# Recognizing a mixed surface on endoribonuclease YbeY

A surface that mixes hydrocarbon with charge poses a problem of chemical bookkeeping. A binder gains by covering nonpolar groups, but each polar group it buries needs a partner in exchange for the water it loses. One such site, spread over strands, loops and a helix, lies on endoribonuclease YbeY from Candidatus Nitrosacidococcus.

The target sequence, which may represent a single domain: MKVTTHVQYTIPNAKNFPSKLDFKLWVKTTLADHLKNTQVTIRIVHAQEMEDLNWRYRGKKGTTNILSFPISDTLSIASYKIPLGDLIICAPVVAREALEQNKDEKAHWAHLTIHGVLHLLGFDHQYEDEAQYMEAKEIAILEQLGYSHPYEINSE

The starting design, a helical minibinder of 66 residues: MSLEERVKEIAKKFKKSGGDIEVLKSLVKEELSKIPESDYDELSKLLFKKFPGFISIVLQAFDEFQ

Modelled complex:
């Protein structure tokens, strides 16, 4: 399995955020052996850009922690490397949520990234109340990565 | 050339590249150099609609051009 993870840091001082290697590990672990020749792009943004995107794509005011944009069949690309899609993550919201939930901030980044990749894999498309199943997968992957003892399982 | 025609040409060249994200980024930056800034917002909306799953690449092209 080959997974390509592109990370775009749009906020200065990227050393305050997870490294590209962190994101690569989280994405690869979530995908495990399910896909071959997969590409994921992660864009890390400030609140203003997330607010604009949330309005444009969800019709909702304000920020959110993560937006997932899976690829669509409409492009009809005959590619040897199939993009899975985009994750757009709002760094100040992640920081605020980790503080409010009394969570390690890096663990919260990991959790949101794993959650986003599962959405790109289409877990929401088949079952409306798959939250319990998806949460169990998220917990298992976090434990595999060494992130133990979350105070709460994020509900999305 | 209309913005819609510009996006159509970007899509055609992107498909020819086999979905190469660096090609997409370069094509978007090239088109930005040819239009007035007053058209940037409308171009971005058309690009987001045409290239689902590549939103981050389009956004990066705008970042790098500006």
């Amino acid at each position: 399995m080959k997974v390509t993870t592109h990370v775009q840091y749009t906020i200065p001082n990227a050393k305050n955020f997870p490294s590209k290697l962190d994101f690569k590990l989280w994405v690869k672990t979530t995908l495990a052996d399910h896909l071959k020749n997969t590409q994921v792009t992660i864009r890390i943004v400030h609140a203003q850009e997330m607010e604009d995107l949330n309005w444009r794509y969800r019709g909702k005011k304000g920020t959110t922690n993560i937006l997932s944009f899976p690829i669509s069949d409409t492009l009809s690309i005959a590619s040897y490397k199939i993009p899975l899609g985009d994750l757009i993550i709002c760094a100040p919201v992640v920081a605020r949520e980790a503080l409010e939930q009394n969570k390690d901030e890096k663990a919260h980044w990991a959790h949101l990234t794993i959650h986003g990749v599962l959405h790109l894999l289409g877990f929401d498309h088949q079952y409306e109340d798959e939250a319990q199943y998806m949460e169990a997968k998220e917990i298992a992957i976090l434990e595999q990565l060494g992130y133990s003892h979350p105070y709460e399982i994020n509900s999305e | 050339m209309s913005l819609e025609e510009r996006v159509k040409e970007i899509a055609k060249k992107f498909k020819k590249s086999g979905g190469d994200i660096e090609v997409l980024k370069s094509l978007v930056k090239e088109e930005l150099s040819k239009i007035p800034e007053s058209d940037y917002d409308e171009l971005s909306k058309l690009l987001f609609k045409k290239f689902p799953g590549f939103i981050s690449i389009v956004l990066q092209a705008f970042d790098e051009f500006q």

No experiments inform this account: all structures and effects on binding are computational predictions. In each round a script makes replacements in the incumbent, the best binder so far, and the variant is ranked against it.

## Helix 4 and the approach to it

Round 1 introduces G53Y+F54R in the binder loop preceding helix 4. G53 lies in faint contact with the target's F69, P70, I71, G85 and D86, while F54 rests against I71, L75 and P83 and hydrogen-bonds to D86 through its backbone. The variant ranks far lower, and no reliable arrangement of the complex emerges. A ring may not fit where glycine sat, or a charge may suit the nonpolar patch poorly; the two effects cannot be separated.

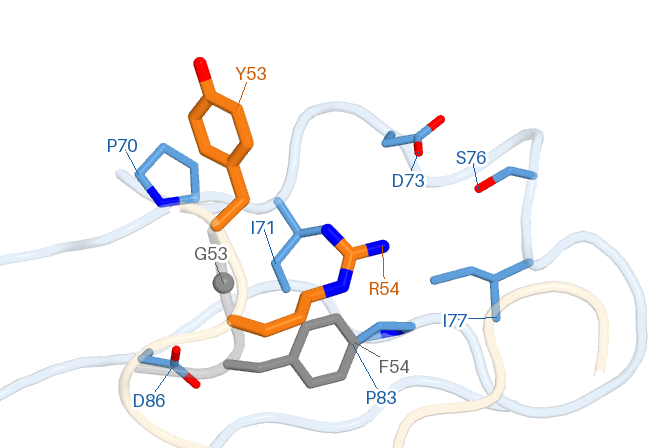
G53Y+F54R, with old side chains in gray, new ones in orange and target residues, including P70, I71, P83 and D86, in blue. Dashes in these pictures mark polar contacts in a single prediction; a bond that most other predictions lack is treated as absent in the text.

Round 2 makes L59M in helix 4, where leucine lies against the target's R43 and L53. Methionine ranks lower. It touches the same residues, so the contacts offer no explanation, though a compact, branched side chain may fit better than a flexible one.

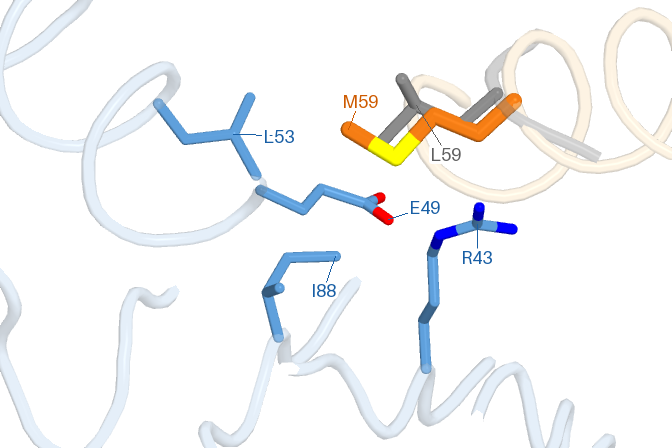
L59M beside the target's R43, E49, L53 and I88.

In round 3, F51M+L59Y alters that leucine along with a loop phenylalanine that leans on the target's L75. The pair ranks far lower and cannot be placed dependably on the target. Tyrosine may be too bulky at 59, but the loop replacement could be equally responsible.

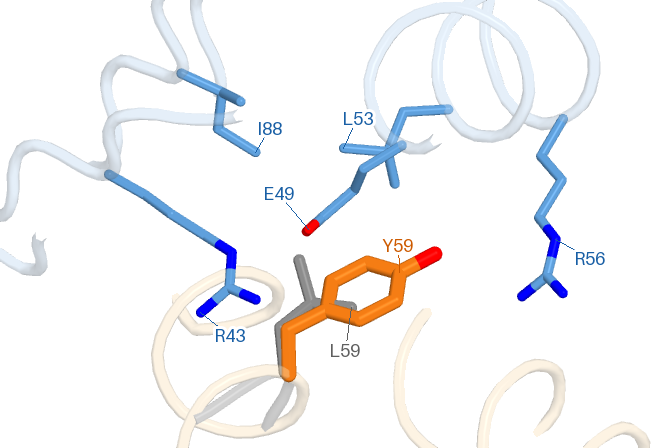
L59Y, with the variant laid onto the earlier design's pose, near the target's R43, L53 and R56.

Round 4 combines K50Y+Q60L. K50, in helix 3, grazes the target's L75, and Q60, in helix 4, both touches and hydrogen-bonds to the target's Q8. This combination ranks lower. Y50 finds no lasting partner, L60 keeps the contact without the bond, and the binder's F51 leaves L75. Either loss might matter.

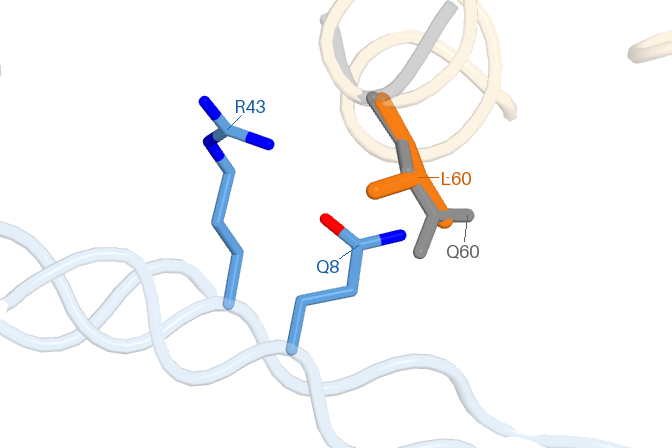
Q60L with the target's Q8 and R43.

Round 5 brings D41E+F51V, changing a helix 3 aspartate at the fringe of the target's R56 and the phenylalanine against its L75. The ranking is about the same. Neither new residue holds a steady contact, and the binder's I21 loses the target's Q39. The ring at 51 seems dispensable in this pairing, but a tie leaves the starting design as incumbent.

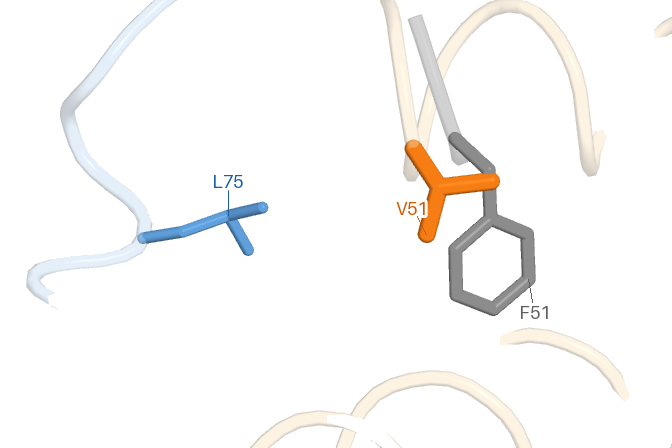
F51V and the target's L75.

Round 6 applies Q60F alone to the glutamine bonded to the target's Q8. The variant ranks lower. Phenylalanine still lies against Q8 but has no group with which to hydrogen-bond to its amide. Together with the leucine variant, this suggests that the polar pairing is worth more than nonpolar cover.

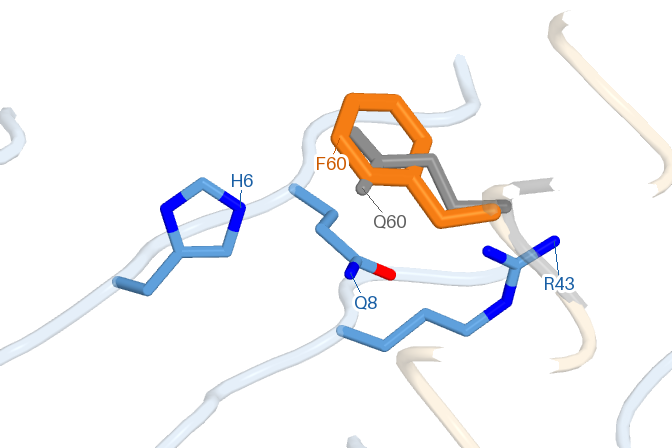
Q60F near the target's H6, Q8 and R43.

## The flanks of the site

Round 7 makes G19V in the loop between binder helices 1 and 2, where glycine only skims the target's I77. The two designs rank about level. Valine brushes the target's P83 instead, apparently exchanging one marginal contact for another.

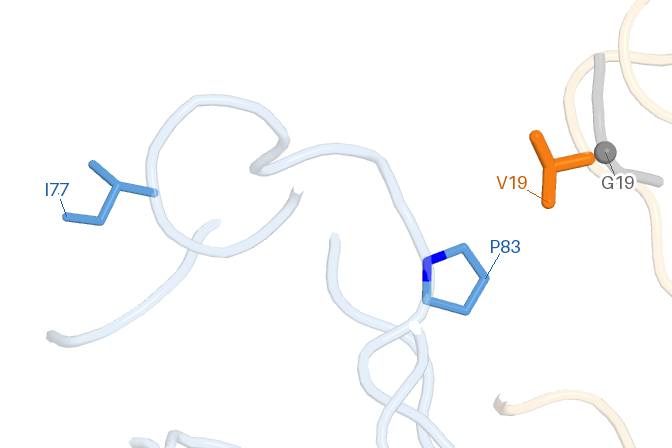
G19V with the target's I77 and P83.

Round 8 introduces I21Y in helix 2, whose isoleucine meets the target's H6 and Q39. The rank scarcely moves. Tyrosine keeps those neighbors and also reaches P83, so a broader contact need not improve predicted binding.

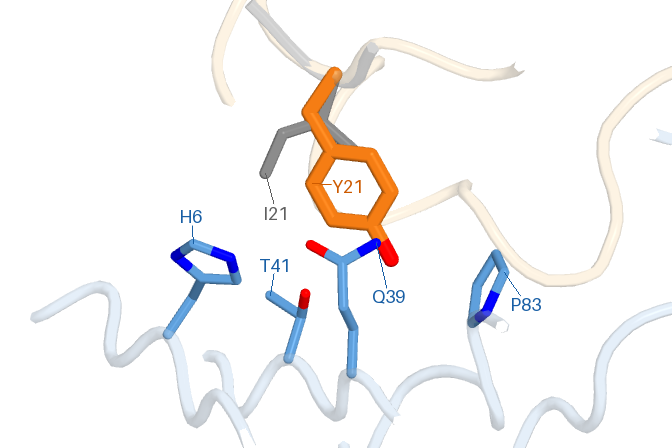
I21Y among the target's H6, Q39, T41 and P83.

In round 9, F48Y adds a hydroxyl to the helix 3 ring lying against the target's R56 and Y57. Again the designs rank alike. Tyrosine retains Y57 but gives up R56, suggesting that either ring serves here. None of these flank replacements is carried forward.

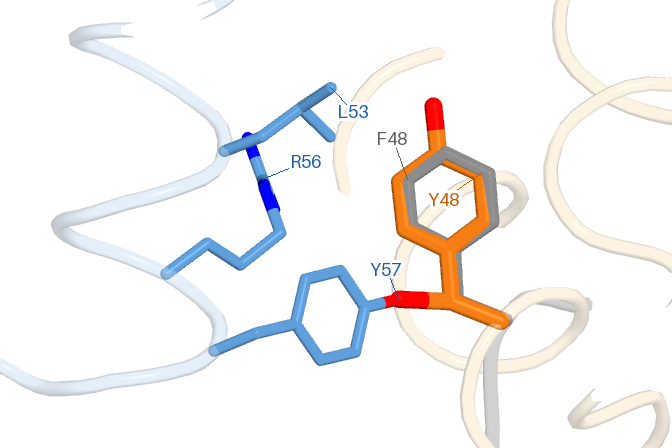
F48Y beside the target's L53, R56 and Y57.

## Around the target's D86 and its neighboring loops

Round 10 pairs F51L+S56L. The binder's F51 touches the target's L75; S56, early in helix 4, nestles among T41, R43 and D86, bonding to D86 through its side chain and to Q8 through its backbone. The result ranks far lower, with no trustworthy binding geometry. Leucine at 56 would remove a hydroxyl and crowd a polar site, a plausible cause that cannot be disentangled from F51L.

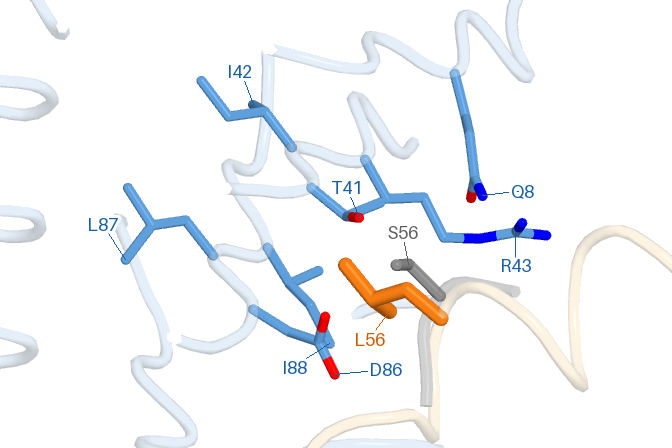
S56L amid the target's Q8, T41, R43 and D86.

Round 11 makes F51L+F54Y, changing loop rings that both touch the target's L75; F54 also meets I71, P83 and, by its backbone, D86. This variant ranks far lower too, and its placement is uncertain. No contacts are available to explain it, though altering neighboring rings together may disturb the loop's shape.

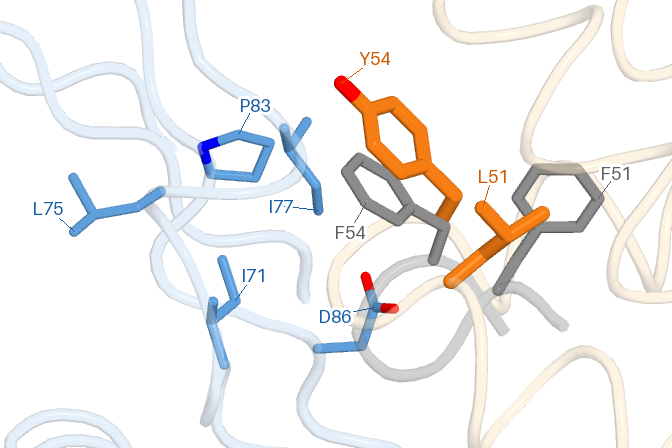
F51L+F54Y with the target's I71, L75, I77 and P83.

Round 12 introduces S44Q+P52K. S44, in helix 3, grazes the target's R56, and the loop residue P52 rests against its S72. The pair ranks higher and becomes the incumbent. Q44 still only grazes R56, but K52 forms a backbone-to-backbone hydrogen bond with S72, and the binder's I55 gains the target's I88. Proline lacks a backbone NH and restricts the chain, so removing it may allow this bond, although neither replacement is tested alone.

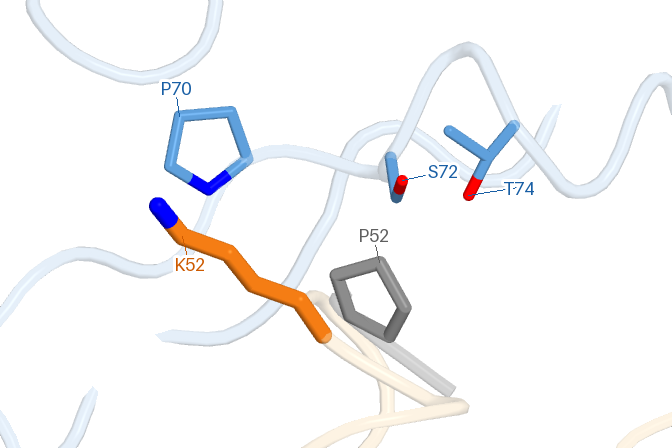
P52K near the target's P70, S72 and T74.

On that background, round 13 makes K15Y+F54R. K15, in helix 1, touches the target's S76, while F54 now covers I71, L75, I77 and P83. The variant ranks far lower. Y15 reaches L75 and I77; R54 forms a salt bridge with D73 and a backbone bond to D86, but keeps only I71 of its nonpolar neighbors. The binder's F14 loses I77, and K52 its bond to S72. The new charge pair may not repay these losses, with the blame undivided between the replacements.

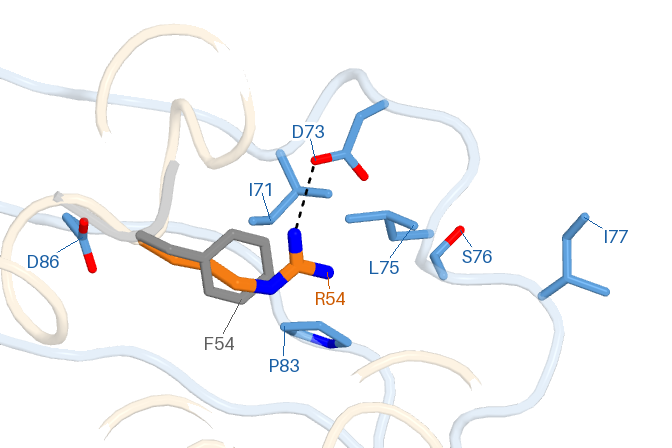
F54R with the target's I71, D73, L75, P83 and D86.

Round 14 applies F54Y alone to the ring covering the target's I71, L75, I77 and P83. It ranks about level with the incumbent. Tyrosine keeps L75 and P83 and bonds to D86 by its backbone. Elsewhere the binder gains contacts with the target's S72, T74 and T41, while its I55 loses Y57 and I88, perhaps an even trade. This points toward F51L, or the combination, as the trouble in round 11, though the background has since changed.

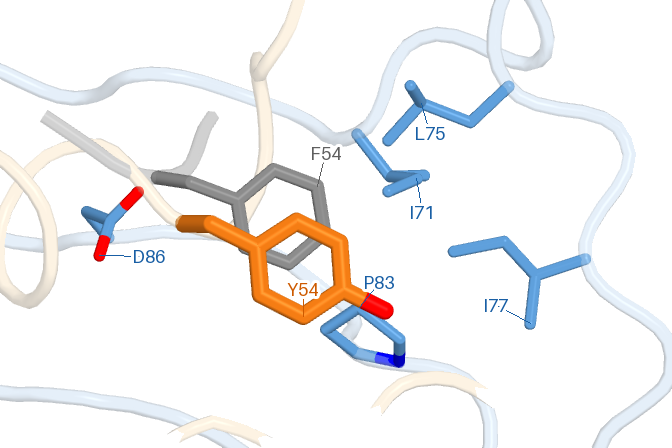
F54Y beside the target's I71, L75, P83 and D86.

Round 15 joins F51L+I55W. F51 leans on the target's L75, and I55, at the start of helix 4, sits against Y57, F69 and I88 with its backbone bonded to D86. The pair ranks far lower. L51 hardly reaches L75, W55 loses I88 while keeping the rest, and the binder's K15 and F48 part from the target's S76 and R56. Tryptophan may be too large. However, every variant containing F51L has ranked far lower, which makes that replacement suspect as well, despite the tolerated valine.

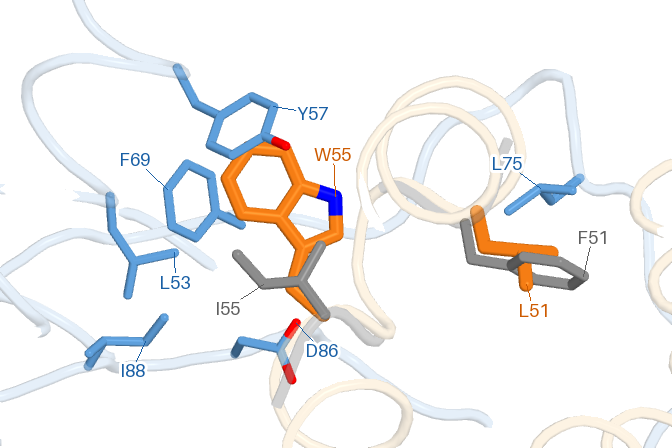
F51L+I55W with the target's Y57, F69, L75 and I88.

Round 16 makes F48Y+F54W, enlarging the ring against the target's R56 and Y57 and the ring over its I71, L75, I77 and P83. The ranking is essentially unchanged. W54 keeps those neighbors, and Y48 trades R56 for F69. The binder's D41 gains a salt bridge to the target's R56 and its Q44 a hydrogen bond to Y57, but the S72 bond and some packing disappear. Gains and losses appear to cancel.

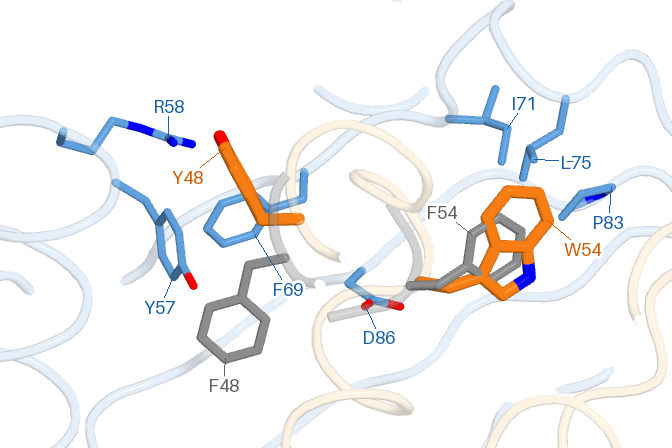
F48Y+F54W near the target's Y57, F69, I71, L75 and P83.

Round 17 introduces F54L, again at the ring over the target's I71, L75, I77 and P83. Leucine ranks higher and is carried forward. It touches I71 and P83 and bonds to D86 through its backbone, while the binder's S56 gains the target's T41. Those last two contacts also appear with tyrosine, so they cannot be the whole explanation. A smaller nonpolar side chain may simply let the loop settle more comfortably.

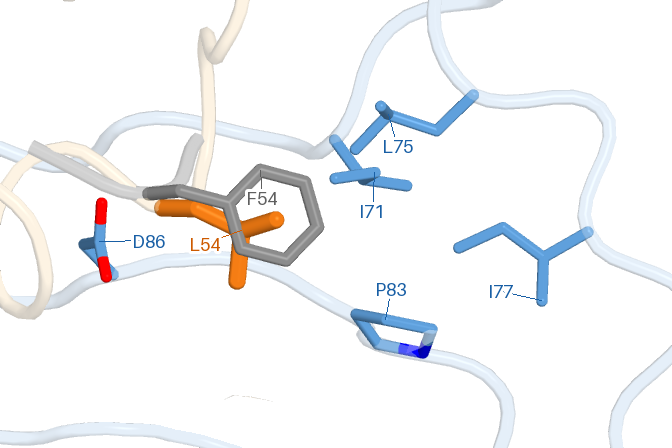
F54L with the target's I71, L75, I77, P83 and D86.

## The rim along the target's L75 to S79

Round 18 combines G19F+K50Q. The binder's G19 skims the target's I77, and K50 has no persistent partner. The variant ranks lower. F19 reaches the target's L75 and S79, Q50 remains unengaged, and the binder's F14 loses I77. The new ring may displace a useful contact, although K50Q could contribute.

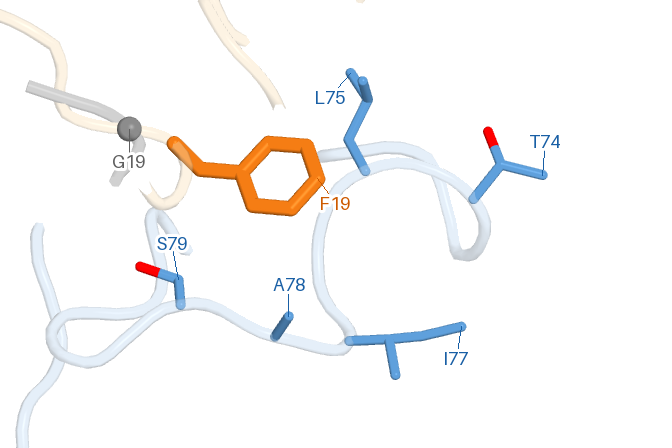
G19F along the target's L75, I77, A78 and S79.

Round 19 makes K15I in helix 1, where lysine rests against the target's S76. The designs rank about equally, and the incumbent stays. Isoleucine only brushes L75 and S76, suggesting that the lysine's contact contributes little.

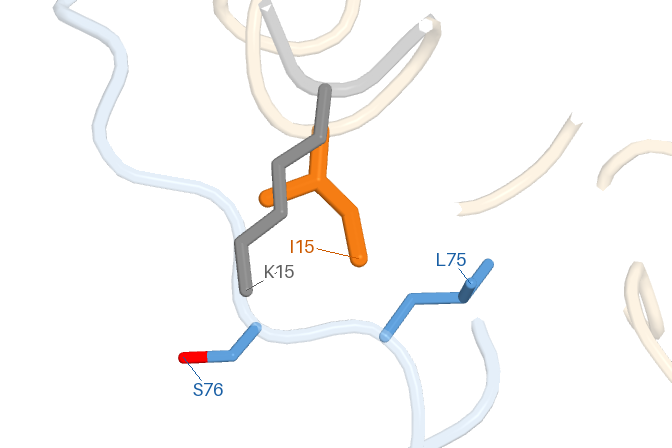
K15I beside the target's L75 and S76.

## The interface as a whole

The best design overall carries S44Q+P52K+F54L. It ranks far higher than the start, and its interface is predicted with confidence.

Its sequence: MSLEERVKEIAKKFKKSGGDIEVLKSLVKEELSKIPESDYDELQKLLFKKFKGLISIVLQAFDEFQ

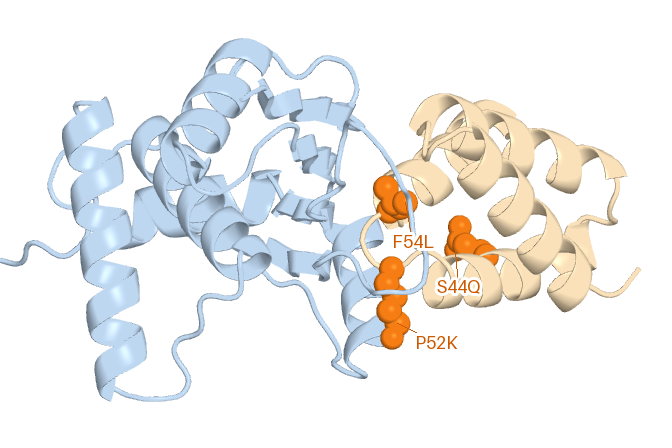
The final complex, with the target in pale blue, the binder in pale orange and side chains that differ from the start as orange spheres.

The predictions favor an interface centered on binder positions 53 to 60. The backbone of G53, L54, I55 and S56 hydrogen-bonds to the target's D86. Around it, they favor moderately sized, branched hydrocarbon: leucine at 54 against the target's I71 and P83, isoleucine at 55 against Y57, F69 and I88, and leucine at 59 against R43 and L53. The case for I55, like that for the small G53 and S56, rests on paired replacements.

Polar target groups are matched by binder S56 at D86, Q60 at Q8, Q44 at R56 and D63 at R43, though D63 is never varied. Glutamine at 44 and lysine at 52 are favored as a pair, even though the K52 bond to S72 is not among the final contacts. Either phenylalanine or tyrosine serves at 48 against the target's Y57, and the edge positions 15 and 21 accept some variation.

The predictions argue against methionine at 59 and hydrocarbon at 60 and, less certainly, against arginine at 54, leucine at 51, and added bulk at 53, 55, 56 or 59. They favor a binder that keeps its polar partners and covers the nonpolar patches without crowding them.